Side-chain swaps in an antibody Fv against a BamD-like protein

The target is the outer membrane lipoprotein BamD-like domain-containing protein of a Bacteroidota bacterium.

Target sequence, possibly a single domain: MKMKKYFNLLTALLIIGFVSCNNQKSDKNSEISKIKELETQIYNESTNSINKKAVTDLLDAYSNFVKNFANDSLAPEYLFKAGEIAMNTHMGTQSVFYFNKLQNNYPTYKKIPYCIFLQAFVYDSQLKKYDKAKEYYNLFITKYPNNELVKDAKASIKNLGKSLDEIIKEFENKKGDKK

Starting Fv, numbered sequentially along each chain: VH: QVQLVQSGAEVKKPGASVKVSCKASGYYSFLSLYSWVRQAPGQGLEWMGVINGYGKTNYAQKLQGRVTMTTDTSTSTAYMELRSLRSDDTAVYYCARRVLDSVPVWGQGTTVTVSS VL: DIQMTQSPSSLSASVGDRVTITCRASEDISNELSWYQQKPGKAPKLLIYAASSLETGVPSRFSGSGSGTDFTLTISSLQPEDFATYYCQQTYKGSTFGQGTKLEIK

A model of the two together, with the target as the first chain:
Amino acid sequence: MKMKKYFNLLTALLIIGFVSCNNQKSDKNSEISKIKELETQIYNESTNSINKKAVTDLLDAYSNFVKNFANDSLAPEYLFKAGEIAMNTHMGTQSVFYFNKLQNNYPTYKKIPYCIFLQAFVYDSQLKKYDKAKEYYNLFITKYPNNELVKDAKASIKNLGKSLDEIIKEFENKKGDKK
Amino acid sequence: QVQLVQSGAEVKKPGASVKVSCKASGYYSFLSLYSWVRQAPGQGLEWMGVINGYGKTNYAQKLQGRVTMTTDTSTSTAYMELRSLRSDDTAVYYCARRVLDSVPVWGQGTTVTVSS
Amino acid sequence: DIQMTQSPSSLSASVGDRVTITCRASEDISNELSWYQQKPGKAPKLLIYAASSLETGVPSRFSGSGSGTDFTLTISSLQPEDFATYYCQQTYKGSTFGQGTKLEIK
Repeated sequence: MKMKKYFNLLTALLIIGFVSCNNQKSDKNSEISKIKELETQIYNESTNSINKKAVTDLLDAYSNFVKNFANDSLAPEYLFKAGEIAMNTHMGTQSVFYFNKLQNNYPTYKKIPYCIFLQAFVYDSQLKKYDKAKEYYNLFITKYPNNELVKDAKASIKNLGKSLDEIIKEFENKKGDKK
Repeated sequence: QVQLVQSGAEVKKPGASVKVSCKASGYYSFLSLYSWVRQAPGQGLEWMGVINGYGKTNYAQKLQGRVTMTTDTSTSTAYMELRSLRSDDTAVYYCARRVLDSVPVWGQGTTVTVSS
Repeated sequence: DIQMTQSPSSLSASVGDRVTITCRASEDISNELSWYQQKPGKAPKLLIYAASSLETGVPSRFSGSGSGTDFTLTISSLQPEDFATYYCQQTYKGSTFGQGTKLEIK
């Protein structure tokens, strides 16, 4: 009698575990579908304006997917997209967080060279952390010397720490010199 | 910095079609919004339409039925095709790329001349 | 399509002058208006978006104001490099450019 009770409890726990595993697969497909829908909504169709709610919801959806399904092949792609969105919406701290997590947890992901370059760019342009920017630009140049962005990285190192006025004046002087 | 390189100048006869390409340096982003703008000689800017990274388009009403905008994600290239060309389609054709709140980047322009 | 009418079509001014260019929409476009600068043989350059937001790298002498149907671009102290053609663009419903305002040195 007592063994049958414990056997039924163990069977129920196994059934709960099986249902939980199936719910994770169902939850993954549901999250992917939600992400795909939100990705189509980032721009308002008629106005070309940014749909800020869709962008916020999409960042949350990417983060949830990466948390829940870190071993899925979409996880590094969603981290890259999250870093990109944060960078292009002036959320520099959040951007380097996503890119750093991508670099550390998914080092074989195909877009890692751009992930490193974009961290340098965000530290330089948004966070004004020039020592960090230089570190990441140099890492990029050293690891990927034949990449098309190496010239941009070298030029960016040269301009680190220049004031906005200096940069604007240099642009204006170059226009004047050519004309 | 992302650069946009457009295809070379084209000379076409009335009734023909033209397809202008616009290649972005670096990787493809689904966040890209490509706009096409043309400028006839001595005239102002005319918006032609827009395509997003998911392939959704919105065209100027004047050009509906004659224009098709596409992207090729494998080459990071946007395309604009204008059909049934007329002499008043003679213009410089620009592409511009924006990603969310980023500064738009403009291509160098492509001259299309339509003459008999 | 929403019509955009710029005034004036051309303007002569001296370095140091304050310049005002207006743009009127045929219907309410909220703040969905941008201002562009274009020099001969060059692609347009964005100056102002969302009616009044200054684009990154654009000098602070440029400013935009307005909402609804009436919009203004102001250059507070004209510089030699500011002589160009200026366009407004609505992005509320598709997009439309104004006809342009040519700013010339006097």

All structures and binding outcomes here are computed predictions, not measurements.

1. Q: Heavy-chain Tyr27 in CDR-H1 lies against target Phe80, Glu84, Lys111, Tyr114 and Leu118, and hydrogen-bonds to Glu84. Heavy-chain Leu100 in CDR-H3 contacts target Tyr43, Ile50, Ile85, Asn88 and Thr89, with a backbone hydrogen bond to Tyr43. What does Y27I+L100F do?

A: Predicted affinity falls sharply, and the starting design remains the parent sequence. The variant cannot be placed reliably on the target. Losing tyrosine's ring and hydroxyl could be responsible, as could extra bulk at 100.

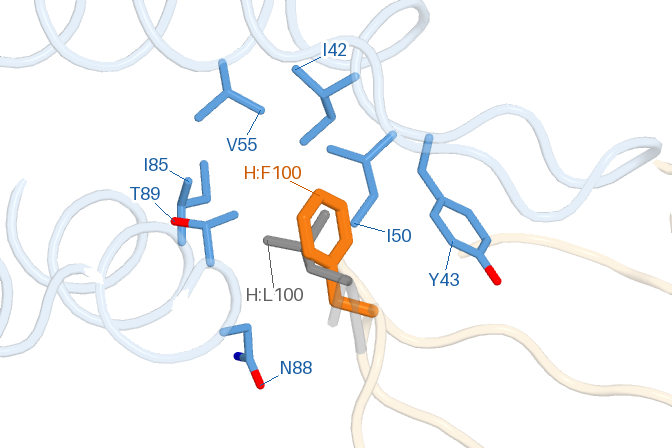
Heavy-chain L100F near target Tyr43, Ile50, Ile85 and Asn88, with the old side chain gray, the new one orange and target residues blue. Throughout, dashed lines are the polar contacts of just the one model drawn; the text follows the consensus of the predictions, so the two can differ.

2. Q: Heavy-chain Tyr54 in CDR-H2 rests on target Thr40. How does Y54L fare?

A: It outperforms in silico and becomes the parent sequence. Leu54 keeps Thr40 and also reaches target Glu39. A smaller, flexible nonpolar side chain may fit this helix surface more closely than a rigid ring.

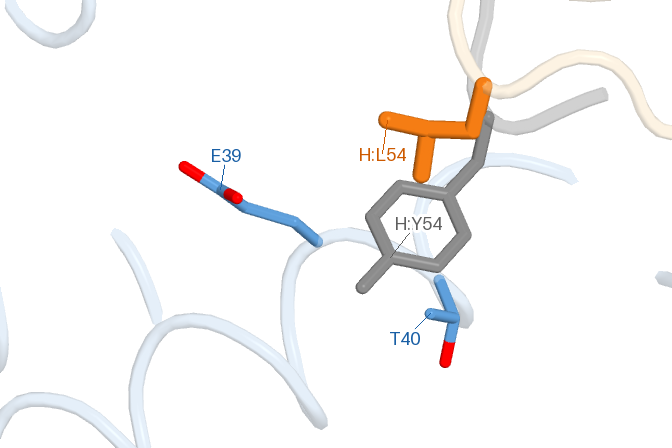
Heavy-chain Y54L beside target Glu39 and Thr40.

3. Q: Heavy-chain Leu31 in CDR-H1 contacts target Glu84 and Ile85, and its backbone hydrogen-bonds to Tyr43. Heavy-chain Val103 (CDR-H3) and light-chain Glu55 (CDR-L2) make no lasting target contact. What follows from heavy-chain L31I+V103I plus light-chain E55D?

A: Predicted affinity holds level, so the parent sequence stays. Ile31 keeps leucine's contacts and adds target Ile42 and Asn88, while the other two residues remain out of contact. More contacts need not mean a better prediction.

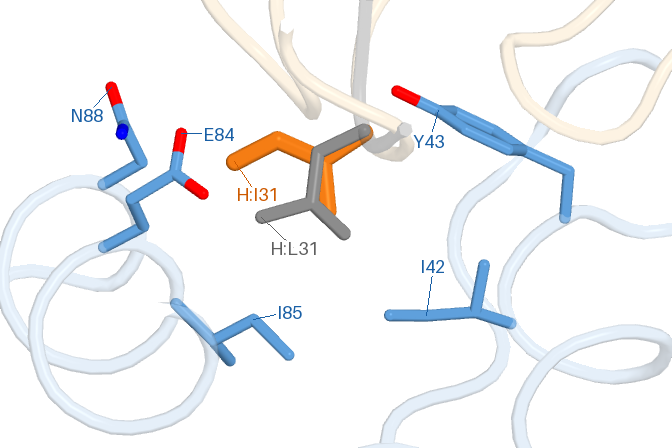
Heavy-chain L31I among target Ile42, Tyr43, Glu84, Ile85 and Asn88.

4. Q: With Leu31 again starting on target Tyr43, Glu84 and Ile85, and Val103 free of the target, what about just heavy-chain L31I+V103I?

A: The variant roughly ties with the parent sequence and is set aside. Ile31 makes the same contacts as in variant 3, and heavy-chain Phe30 gains target Ile85. The light-chain swap apparently was not masking a benefit.

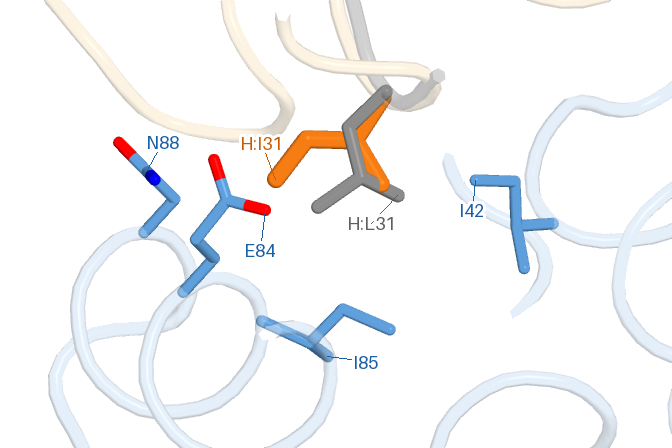
Heavy-chain L31I with target Ile42, Glu84, Ile85 and Asn88.

5. Q: What happens when heavy-chain L31I alone replaces the leucine at target Tyr43, Glu84 and Ile85?

A: Predicted binding is again about the same, and Leu31 stays. Isoleucine preserves those contacts and adds target Ile42. The two isomers seem to supply equivalent nonpolar bulk, and the hydrogen bond needs only the backbone.

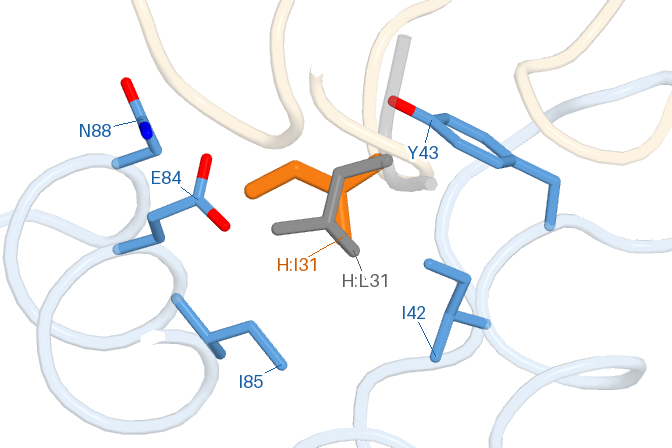
Heavy-chain L31I near target Ile42, Tyr43, Glu84, Ile85 and Asn88.

6. Q: Heavy-chain Tyr28 in CDR-H1 makes a backbone hydrogen bond to target Lys111, and heavy-chain Ser102 in CDR-H3 grazes target Asn88. How does Y28M+S102T compare?

A: It is a better predicted binder, and both swaps enter the parent sequence. Thr102 settles against Asn88, whereas Met28 has no lasting contact. Elsewhere, heavy-chain Lys23 gains a salt bridge to target Glu148, Phe30 trades target Glu39 for Glu84 and Ile85, and Leu100 stops resting on target Tyr43. The gain may reflect this broader shift, and neither swap can be credited alone.

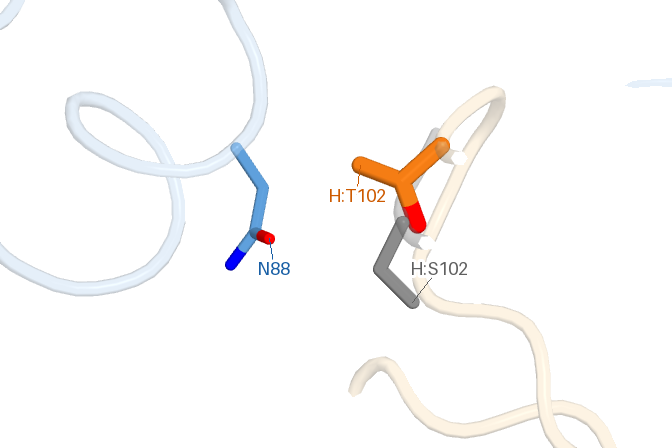
Heavy-chain S102T next to target Asn88.

7. Q: In heavy-chain CDR-H1, Met28 is out of contact and Ser32 brushes target Tyr43. Leu31 now touches target Ile42, Glu84 and Ile85, with its backbone bond to Tyr43. What does M28Y+L31I+S32N do?

A: Predicted affinity rises, making this the parent sequence. Tyr28 only skims target Lys111, Ile31 keeps just Glu84, and Asn32 holds no steady contact, so the swapped residues' contacts do not explain the gain.

Adjustments elsewhere may matter. Heavy-chain Asn52 gains a hydrogen bond to target Glu45, Tyr27 meets target Lys111, and Phe30 returns from target Glu84 to Glu39. Meanwhile, heavy-chain Lys23 loses its salt bridge and Arg98 its bond to the backbone of target Asn48.

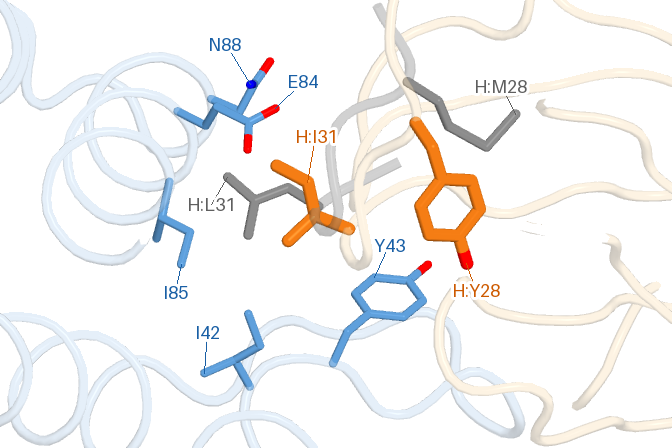
Heavy-chain L31I and M28Y, with target Ile42, Tyr43, Glu84, Ile85 and Asn88.

8. Q: Heavy-chain Leu100 sits against target Tyr43 and Ile50, and Thr102 lightly touches target Asn88. What is the effect of L100F+T102L?

A: The variant underperforms in silico and is dropped. Phe100 adds target Ile42, Asn88 and Thr89 and a backbone bond to Tyr43, while Leu102 still just grazes Asn88. However, heavy-chain Lys56 loses its salt bridge to target Glu45, Arg98 its hydrogen bond to Tyr43, and Asp101 its contact with Ile50. A bulkier CDR-H3 may displace these neighbors.

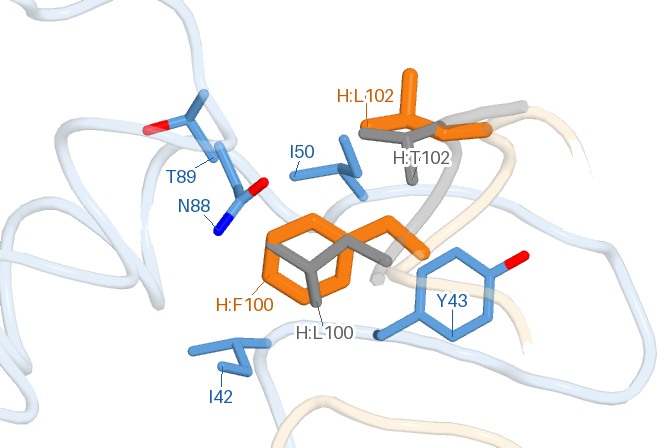
Heavy-chain L100F and T102L near target Ile42, Tyr43, Ile50, Asn88 and Thr89.

9. Q: Light-chain Glu55 has no steady partner on the target. How does E55D fare by itself?

A: Predicted affinity is essentially unchanged, and Glu55 stays. Asp55 is also out of contact, so shortening the side chain while keeping its charge probably goes unnoticed at the interface.

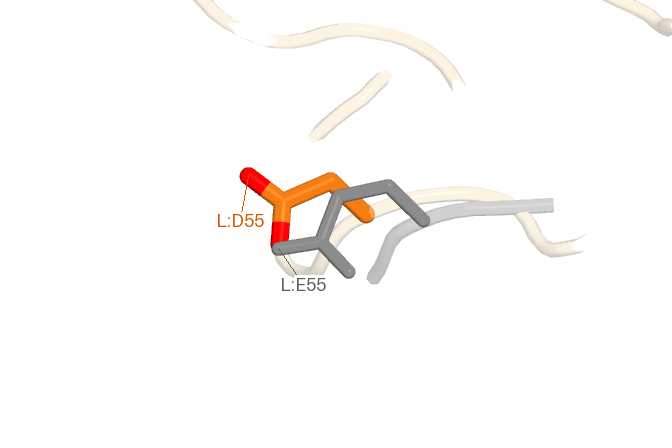
Light-chain E55D, with no target residue close enough to draw.

10. Q: Heavy-chain Val50 in CDR-H2 lies against target Glu45. What does V50R do?

A: It yields a poorer predicted binder, so Val50 stays. Arg50 forms a salt bridge with Glu45, but heavy-chain Lys56 loses its own. Light-chain Thr91 also loses its contact and backbone bond with target Asn48, although light-chain Glu32 gains target Thr47. Arginine seems to take over an existing charge pair while disturbing the neighboring loop contacts.

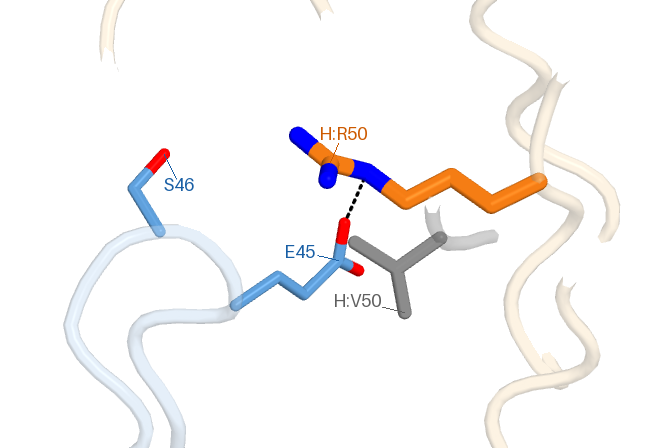
Heavy-chain V50R beside target Glu45 and Ser46.

11. Q: Heavy-chain Asn52 in CDR-H2 hydrogen-bonds to target Glu45, Leu54 covers target Glu39 and Thr40, and Thr102 brushes target Asn88. How does N52Y+L54I+T102S compare?

A: It underperforms severely in silico and is discarded. No dependable bound arrangement emerges. A large ring replacing the small hydrogen-bonding Asn52 is a plausible cause, but the other swaps may contribute.

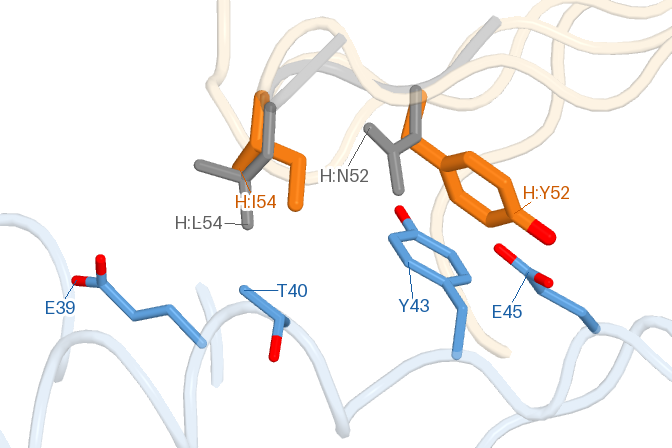
Heavy-chain L54I and N52Y near target Glu39, Thr40, Tyr43 and Glu45.

12. Q: Heavy-chain Phe30 in CDR-H1 nestles among target Glu39, Ile42, Lys81 and Ile85. What follows from F30M?

A: Predicted affinity falls, and the parent sequence keeps Phe30. Met30 retains Glu39 and Lys81 but loses both isoleucines. Its slender chain probably fills this nonpolar recess less well than a ring.

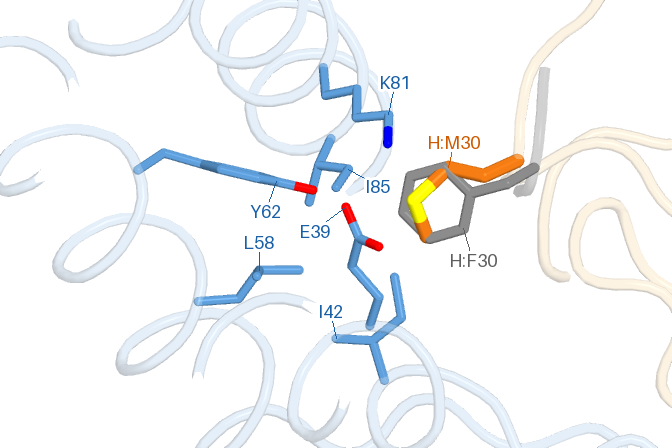
Heavy-chain F30M among target Glu39, Ile42, Tyr62, Lys81 and Ile85.

13. Q: Heavy-chain Thr102 skims target Asn88, and Val103 is out of contact. What does T102S+V103I do?

A: The variant performs about equally in silico and is not adopted. Neither new residue holds a target contact, suggesting that threonine's light touch contributes little in this parent sequence.

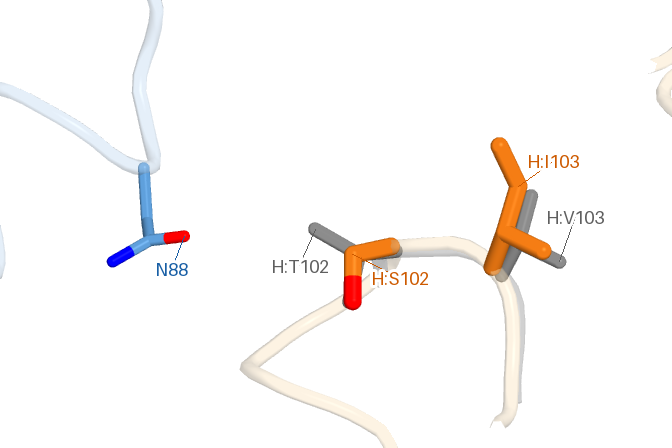
Heavy-chain T102S and V103I, with target Asn88.

14. Q: Heavy-chain Arg98 in CDR-H3 hydrogen-bonds to target Tyr43 and Asn48, and Leu100 contacts target Tyr43 and Ile50. Light-chain Thr91 in CDR-L3 rests on Asn48 and bonds to it through the backbone. What about heavy-chain R98K+L100Y plus light-chain T91I?

A: This is a far poorer predicted binder, and the parent sequence stands. Its position on the target is too uncertain to assign contacts. Lysine may not reproduce arginine's hydrogen bonds, and the larger residues may crowd the same target loop, but the effects cannot be separated.

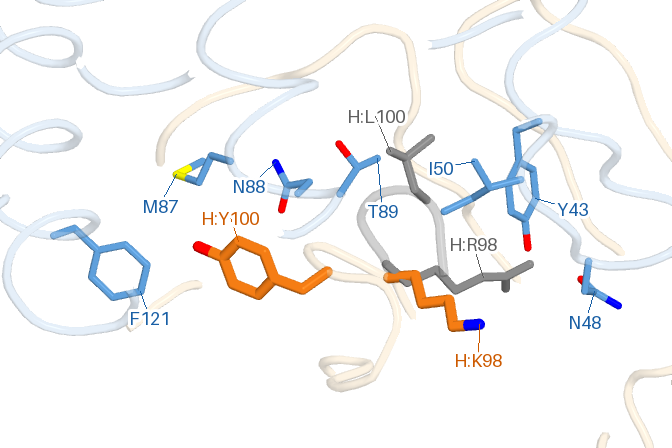
Heavy-chain L100Y and R98K, overlaid on the parent sequence's pose, near target Tyr43, Asn48, Ile50 and Asn88.

15. Q: Heavy-chain Phe30 contacts target Glu39, Ile42, Lys81 and Ile85. How does F30Y fare?

A: Predicted affinity falls, so Phe30 stays. Tyr30 keeps those contacts and adds a hydrogen bond to target Tyr62, so the contacts alone do not explain the decline. Burying a hydroxyl in a snug, largely nonpolar site may cost more than the bond repays.

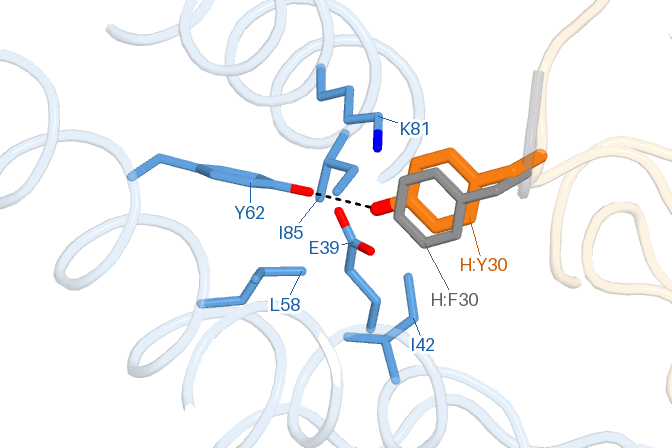
Heavy-chain F30Y among target Glu39, Ile42, Tyr62, Lys81 and Ile85.

The best design overall is variant 7, which differs from the start by heavy-chain L31I+S32N+Y54L+S102T. It is a far better predicted binder than the starting Fv, though its modelled interface is only moderately confident.

Final sequence: VH: QVQLVQSGAEVKKPGASVKVSCKASGYYSFINLYSWVRQAPGQGLEWMGVINGLGKTNYAQKLQGRVTMTTDTSTSTAYMELRSLRSDDTAVYYCARRVLDTVPVWGQGTTVTVSS VL: DIQMTQSPSSLSASVGDRVTITCRASEDISNELSWYQQKPGKAPKLLIYAASSLETGVPSRFSGSGSGTDFTLTISSLQPEDFATYYCQQTYKGSTFGQGTKLEIK

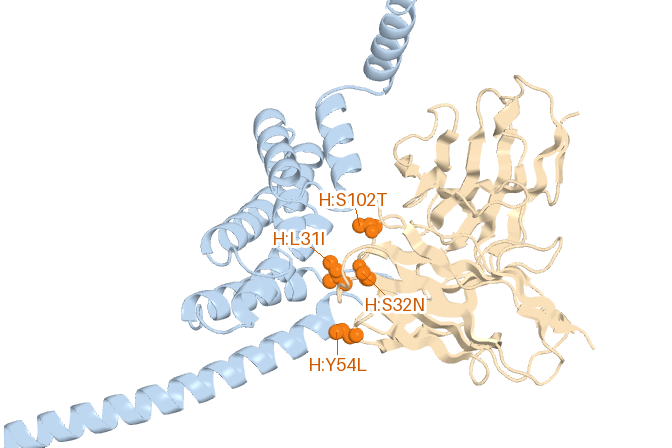
The final complex, with the target pale blue, the Fv pale orange and side chains that differ from the start as orange spheres.

What does this target want from a binder? On its helices, the predictions favor an aromatic ring without a hydroxyl at heavy-chain 30, against target Ile42 and Ile85, and leucine over tyrosine at heavy-chain 54, against target Glu39 and Thr40. Heavy-chain Tyr27 and Ser29 supply hydrogen bonds to target Glu84, though neither is tested alone.

Along the target loop from Tyr43 to Ile50, the predictions favor preserving a polar network. Heavy-chain Asn52 and Lys56 engage target Glu45, heavy-chain Arg98 engages target Tyr43 and Asn48, and the backbones of light-chain Thr91 and Gly94 also bond to this loop. Compact nonpolar residues, heavy-chain Val50 and Leu100, sit alongside. Conservative swaps at heavy-chain 31, 102 and 103 and light-chain 55 appear tolerated.

The predictions disfavor methionine or tyrosine at heavy-chain 30 and a competing arginine at heavy-chain 50. Every variant with a ring at heavy-chain 100 also underperforms in silico, although always in company with other swaps. An added contact is no assurance of higher predicted affinity, especially when it displaces an existing one.